# Side-chain substitutions in a minibinder against Fructilactobacillus lindneri dUTPase

The target is dUTPase from Fructilactobacillus lindneri, an enzyme that hydrolyses dUTP. Its site is mostly helical, with leucine, isoleucine and aromatic side chains among polar ones. The binder has 68 residues in three helices.

Target sequence: MSAKTINLYRQIDAKKKNIWQDNKHINSILVALDIHLSDLAKISGLDVIGLGNVSQSSHQRKLDYYLLVLQDFLLLANLLNWSDTLEASDEFFDKLSALKKDDQTQIMTLYLSLKNMLLKGYYEKNKTYLKHAWKLFLKWGIVDLGFNTSEINDEFLNKIQEELNQALN

Starting binder: DDDDDDDDDDYEILKKLKLGKYFLAVKFLAKNGASKKAVKKLAKKTIKVAKKKGFDDEEIKKFLKKFL

This is the structural model for those sequences.
């Protein structure tokens, strides 16, 4: 297959993908991801000012918000054609298992770095930043929030089944 | 009196994004150790929802290609 033929297919595909690659719609997903990250931080007790009672929500409620962020990551990466950035090796997960929980100051740095990486990835069109944001998100959930991968997968399955059942009614 | 093509585009985008989220969830769960039976059941339900929302077989095939 010639490079000319491949390039033609890419041109046709780009025109048909207006819905999926329009910056307006990518912006909407990025804003949703930013809002859900802020929600997760709030309900996990990452209130840096201490103006109110900084108490954590239940483990299950934190997992619910973590899954909202997860869904936003999946969609954002797909719309950007950067889905390969959401891969992590067994070696990376082994490294996570050796880490101890960070304190609040370290988690605040992680949170800000995560948002910085998302914005840099978008504005600089550099998928390496999205990959880093994803790894920070995994570390936050697995190490600092105490989720294991099986409960993330099981609850994600349950939530999607519930949503699909509601949509079929 | 009708100049709201953006509203029609937004509605179609919302439908596609919601379905896309379901198909992407299926892909994620398949890669992360959910049983093949559970993944297959979820994919079938997602296709059923797509048909109920008015997507034809060609559009569903495009979703499968795009997300899976």

All structures and outcomes come from prediction, with no laboratory measurement behind them. Each mutant is built on and compared with the reference, the best design so far. Substitutions always refer to the binder.

## The middle of helix 1

The first mutant combines A25V and F28R. A25 lies against target F156 and I160, and F28 sits among target L70, L74, W134 and F156. Predicted affinity sinks far below the reference, and no reliable complex emerges. Burying a charge among these nonpolar residues is probably costly, though valine may also contribute.

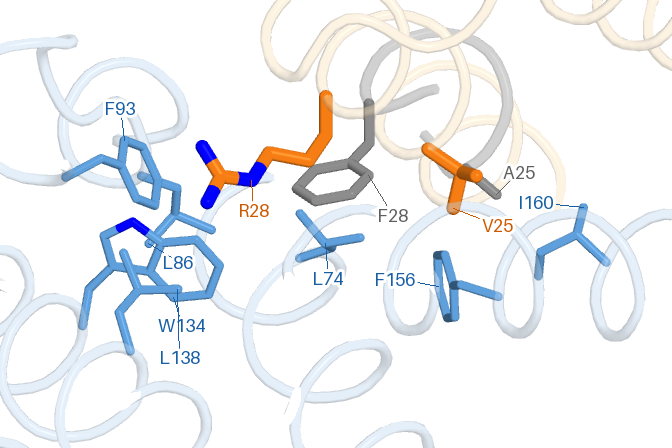
F28R and A25V near target L74, W134, F156 and I160, with old side chains gray, new ones orange and target residues blue. Here and below, any dashes link polar atoms that lie close in one sampled model; the text goes by what most predictions agree on, which may be fewer bonds.

A25V recurs with F67Y, which alters a helix 3 ring touching target W20 and N78. In silico, the pair looks like a large downgrade, again without a dependable binding mode. F28 is intact here, so crowding by valine or the added hydroxyl at 67 may be enough to disrupt the fit.

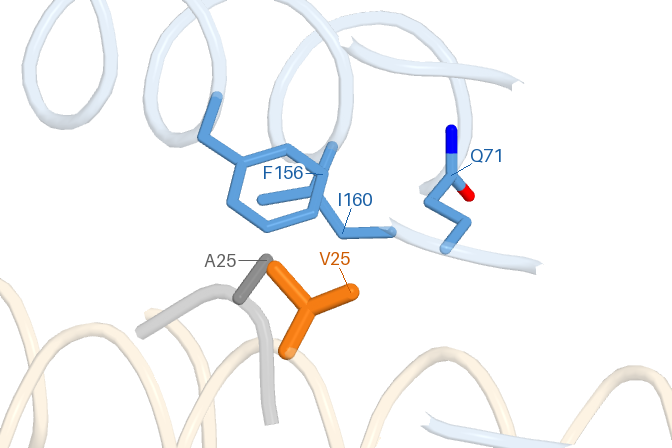
A25V with target Q71, F156 and I160.

Next, A25P and F28R join K16R, at a lysine resting on target I19 and W20. Predicted binding is greatly diminished, and the binder's placement is uncertain. Proline tends to break helices, a likely liability on top of the arginine at 28.

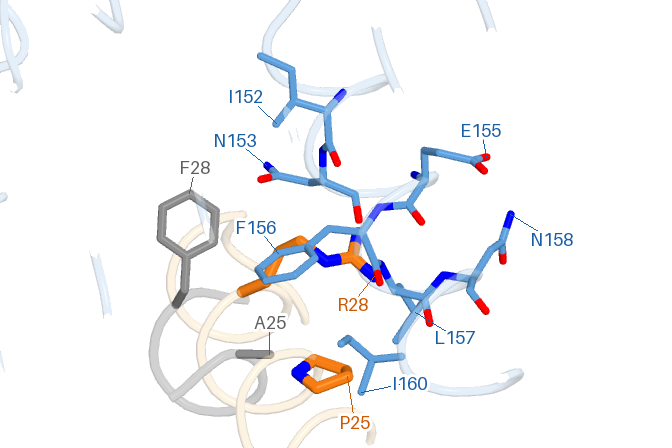
F28R and A25P laid onto the earlier design's pose, near target N153, F156, L157 and I160.

K21R, F28M and K45S follow. Besides the ring at 28, they replace K21, which touches target L75, and K45, which contacts target L164 and hydrogen-bonds to N165. Computed affinity declines sharply, with no trustworthy arrangement. Methionine is nonpolar but may fill the space less well than a ring, although the three effects cannot be separated.

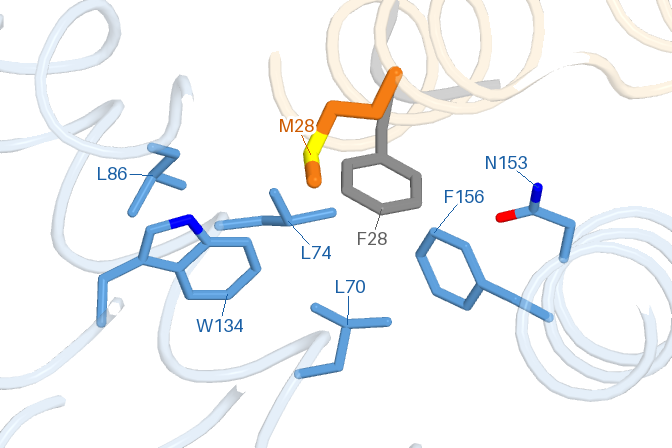
F28M among target L70, L74, W134 and F156.

## Around target W20 and N78

I13W and K66R alter an isoleucine lying against target H25 and a lysine that only grazes target N78 and N81. The model estimates that the pair boosts binding, and it becomes the reference. W13 meets target W20, H25 and L79 and hydrogen-bonds to H25. R66 reaches target W20 and hydrogen-bonds to the side chain and backbone of N78. Both larger residues plausibly help by combining surface coverage with hydrogen bonding.

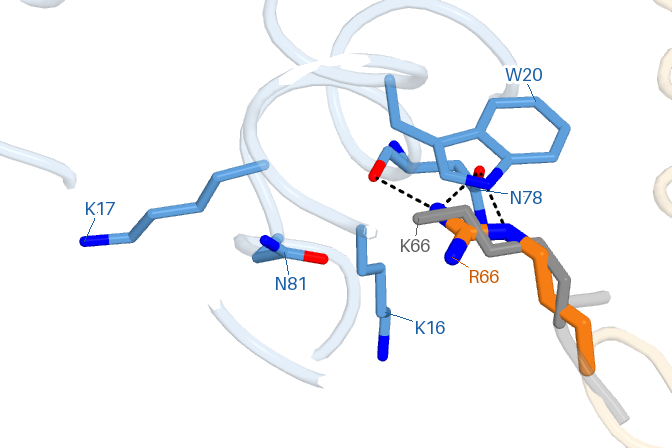
K66R near target W20, N78 and N81.

The next mutant carries L17F, A25G and K52T. L17 touches target I29 and L75, A25 retains its original partners, and K52 hydrogen-bonds to the target backbone at A167 and L168. It behaves as a severely compromised binder in the prediction. F17 keeps leucine's partners, but G25 and T52 hardly reach the target. Lost packing, lost hydrogen bonds and glycine's flexibility could all contribute.

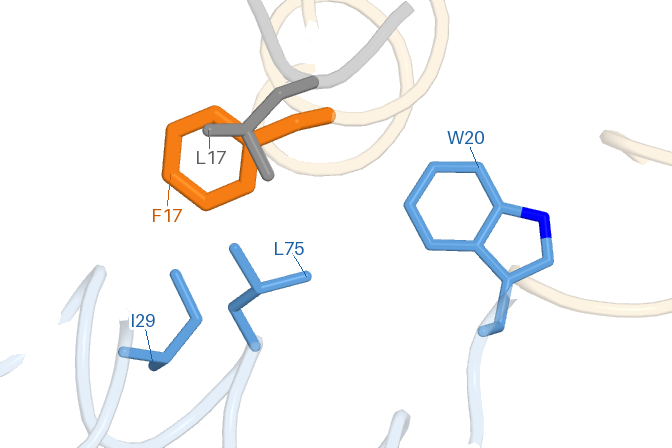
L17F with target W20, I29 and L75.

L24H replaces a leucine nestled against target L74, L75 and N78, while F67W enlarges the ring beside target W20 and N78. Predicted affinity falls far below the reference, and no convincing complex forms. Histidine may be too polar for the target leucines, or tryptophan too bulky.

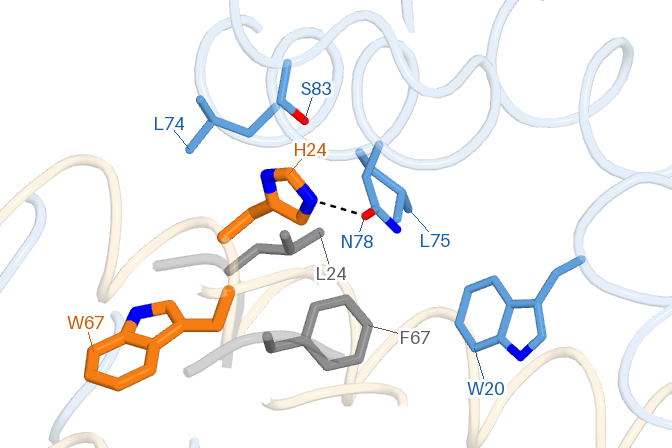
L24H and F67W near target W20, L74, L75 and N78.

L24I revisits that leucine, together with K52Y and R66H, at residues that hydrogen-bond to the target's C-terminal backbone and N78, respectively. The computed result looks like a major downgrade, and the binder shifts position. I24 keeps the same neighbours, but Y52 only brushes the target and H66 moves to target L8. Losing the hydrogen bonds at both positions may loosen the binder.

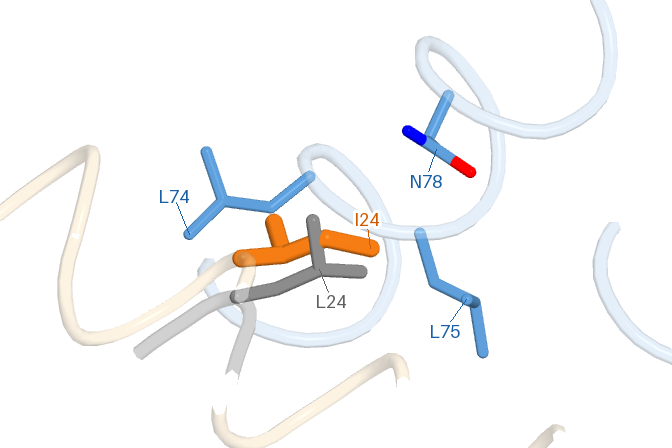
L24I with target L74, L75 and N78.

## The target's F156 and L164 surfaces

F28Y adds a hydroxyl to the ring among target L70, L74, W134 and F156. It comes with D2E, at a residue lacking steady target contact, and F63M, at one that skims target W20. Predicted binding is greatly enhanced, and this mutant becomes the reference. Y28 keeps the same partners, while E2 and M63 make no lasting contact. The contacts do not explain the gain.

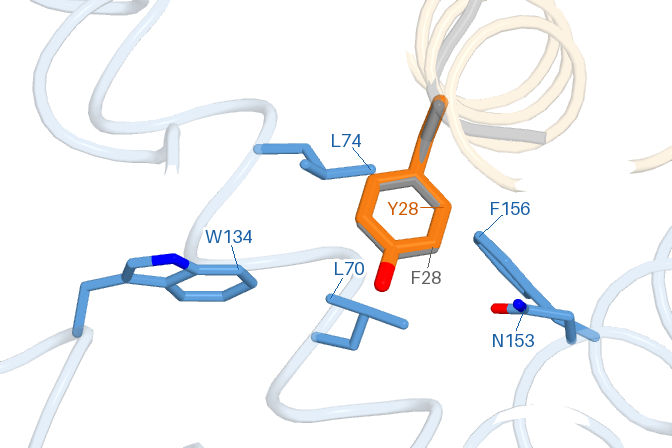
F28Y among target L70, L74, W134, N153 and F156.

G20A, N32Q and K45L come next. G20 has no stable contact, N32 makes a backbone hydrogen bond with target N153, and K45 touches target L164 and L168 and hydrogen-bonds to N165. Modelled affinity improves, and all three substitutions are carried forward. A20 now meets target W20, Q32 rests on N153 and L45 lies against L164. Nonpolar packing and a steadier helix may outweigh the hydrogen bonds lost at 32, 45 and 66.

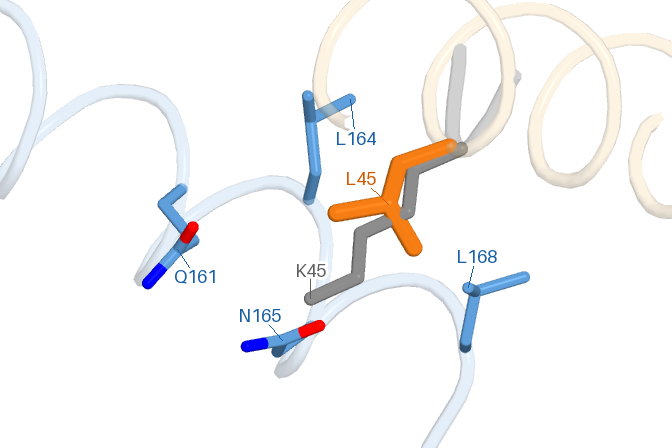
K45L with target Q161, L164, N165 and L168.

Y22F, Y28K and L45I alter the ring beside target F156, the leucine on target L164, and Y22, which lies across target I160, E163 and L164 and hydrogen-bonds to E163. The model estimates a large loss of binding and cannot place the binder reliably. As with arginine, a buried charge at 28 is a likely cause, perhaps compounded by removing the Y22 hydroxyl.

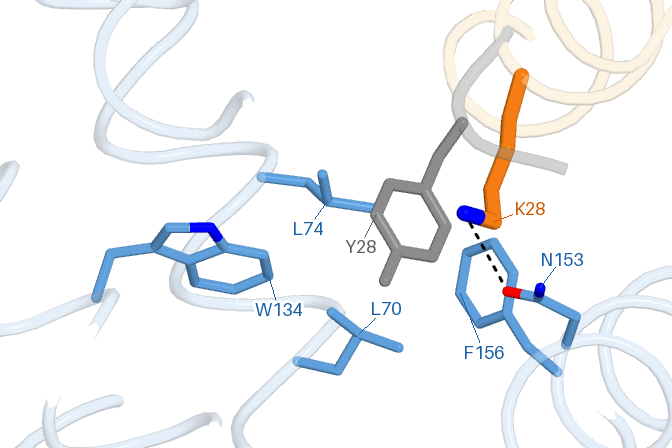
Y28K among target L70, L74, W134 and F156.

## The rim and the central helix contacts

K18R, K37A and K51R replace lysines with no persistent target contact. The mutant is predicted to behave much like the reference, which is retained. The new residues also stay clear of the target, which probably explains the tolerance.

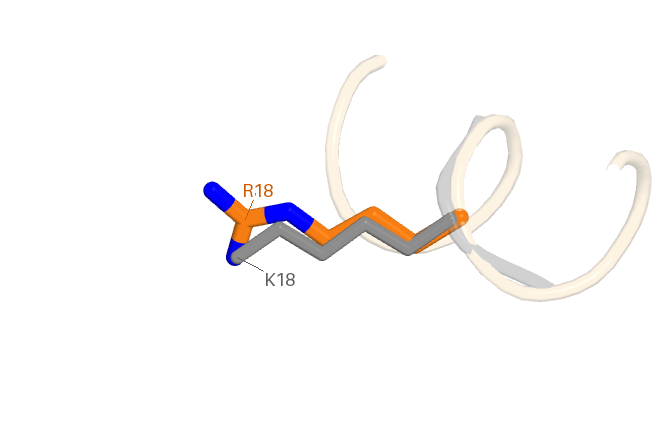
K18R, with no target residue close enough to draw.

K16Q, Y22L and E59D change a lysine on target W20, the tyrosine bonded to target E163, and a glutamate away from the interface. Affinity probably sinks below the reference. Q16 gains a hydrogen bond to W20, D59 remains out of contact, and L22 preserves the packing but cannot bond to E163. Both replacements at 22 lack the hydroxyl, suggesting that it matters.

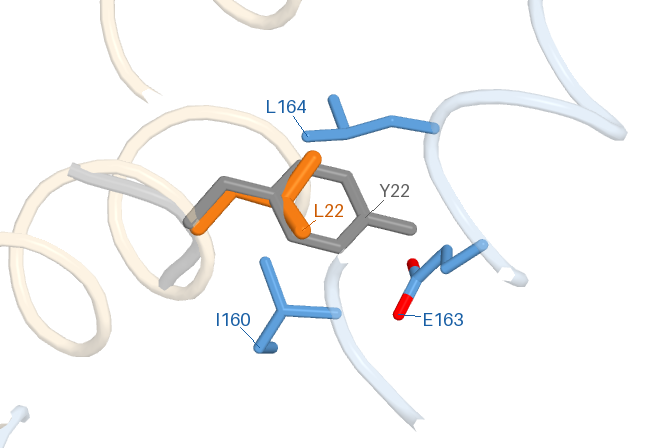
Y22L with target I160, E163 and L164.

A25T, Y28H and L45I return to the residues facing target F156, I160 and L164. In silico, the combination looks like a downgrade. T25 adds a hydrogen bond to target Q71 and I45 reaches L168, but H28 loses target L70 and W134. The smaller, more polar ring probably fills its space poorly, and branched threonine may fit less well than alanine.

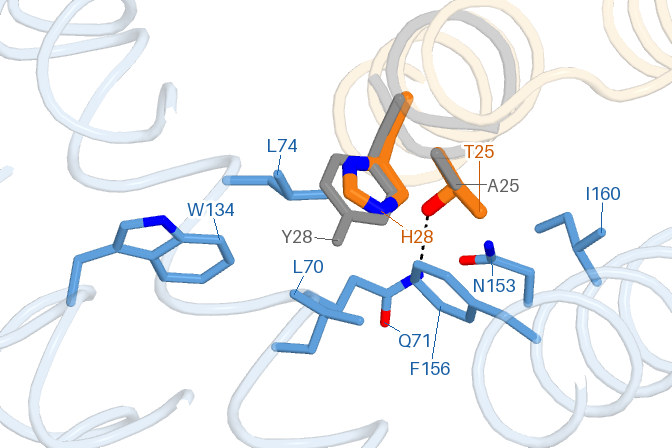
Y28H and A25T near target L70, Q71, W134, F156 and I160.

K48Q alters a lysine lying on target L168, and K53L one without regular contact. Predicted binding is essentially unaffected, so neither is kept. Q48 still touches L168 and L53 engages nothing, suggesting that neither charge is needed.

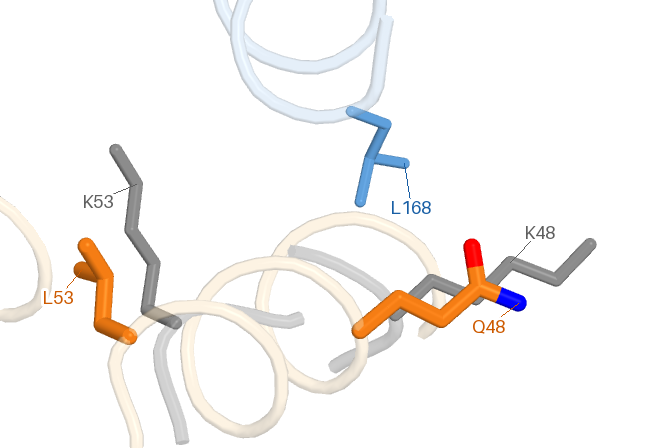
K48Q and K53L with target L168.

K27R and A38K replace a lysine without steady contact and an alanine just grazing target L157. Computed affinity holds about steady, and the reference stands. R27 finds no partner, while K38 lies against L157, apparently too peripheral a contact to matter.

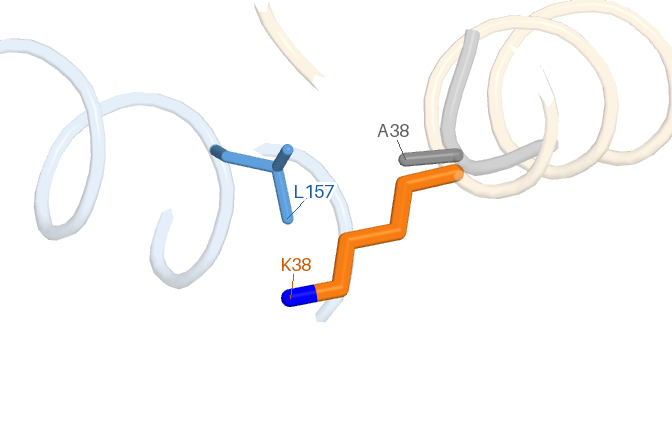
A38K with target L157.

## Around target L75

L17M, L24F and R66I alter the leucines that share target L75 and the arginine hydrogen-bonded to target N78. The model estimates diminished binding. M17 moves to target I19 and L79, F24 trades L74 for L79, and I66 loses contact. Binder A20 and F67 also lose contacts with target W20 and N78, respectively. Disturbed packing and the missing arginine hydrogen bond are both plausible causes.

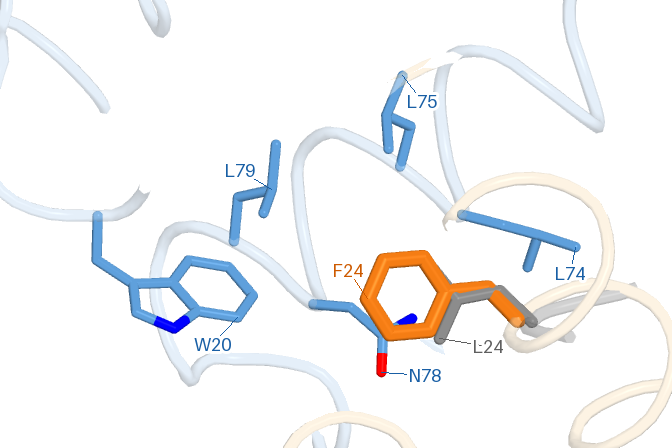
L24F with target W20, L74, L75, N78 and L79.

## The whole interface

The best design carries D2E, I13W, G20A, F28Y, N32Q, K45L, F63M and K66R. Its interface is confidently modelled, and it is predicted to bind far better than the starting design.

Final binder: DEDDDDDDDDYEWLKKLKLAKYFLAVKYLAKQGASKKAVKKLAKLTIKVAKKKGFDDEEIKKMLKRFL

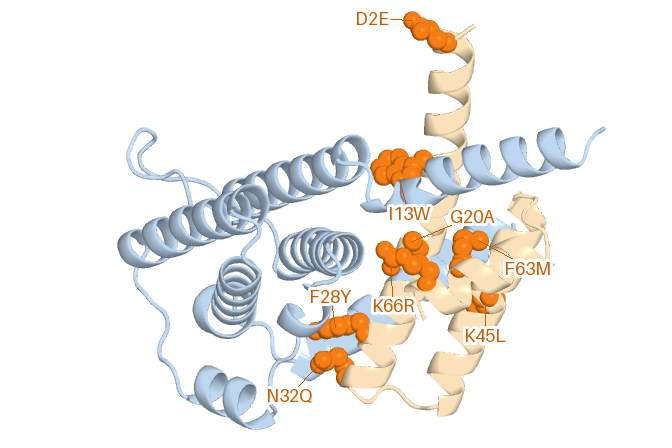
The final complex, with the target pale blue, the binder pale orange and side chains that differ from the start as orange spheres.

Because the substitutions come in groups, preferences at single positions are inferences. The predictions favor a hydrophobic core along binder helix 1: tyrosine or phenylalanine at 28 against target L70, L74, W134 and F156, alanine at 25 against F156 and I160, and leucines at 17 and 24 around L75. Binder W13, A20 and F67 cover target W20, while L45 and V49 cover target L164.

Around this core, the predictions favor side chains that supply hydrogen bonds: binder W13 to target H25, Y22 to E163, K52 to the C-terminal backbone and R66 to N78. They disfavor mutants that put a charge, methionine or histidine at 28, replace alanine at 25, alter L24, enlarge F67 or give up the hydrogen bonds at 22, 52 and 66. The tested changes at binder positions 18, 27, 37, 38, 48, 51 and 53 make little predicted difference.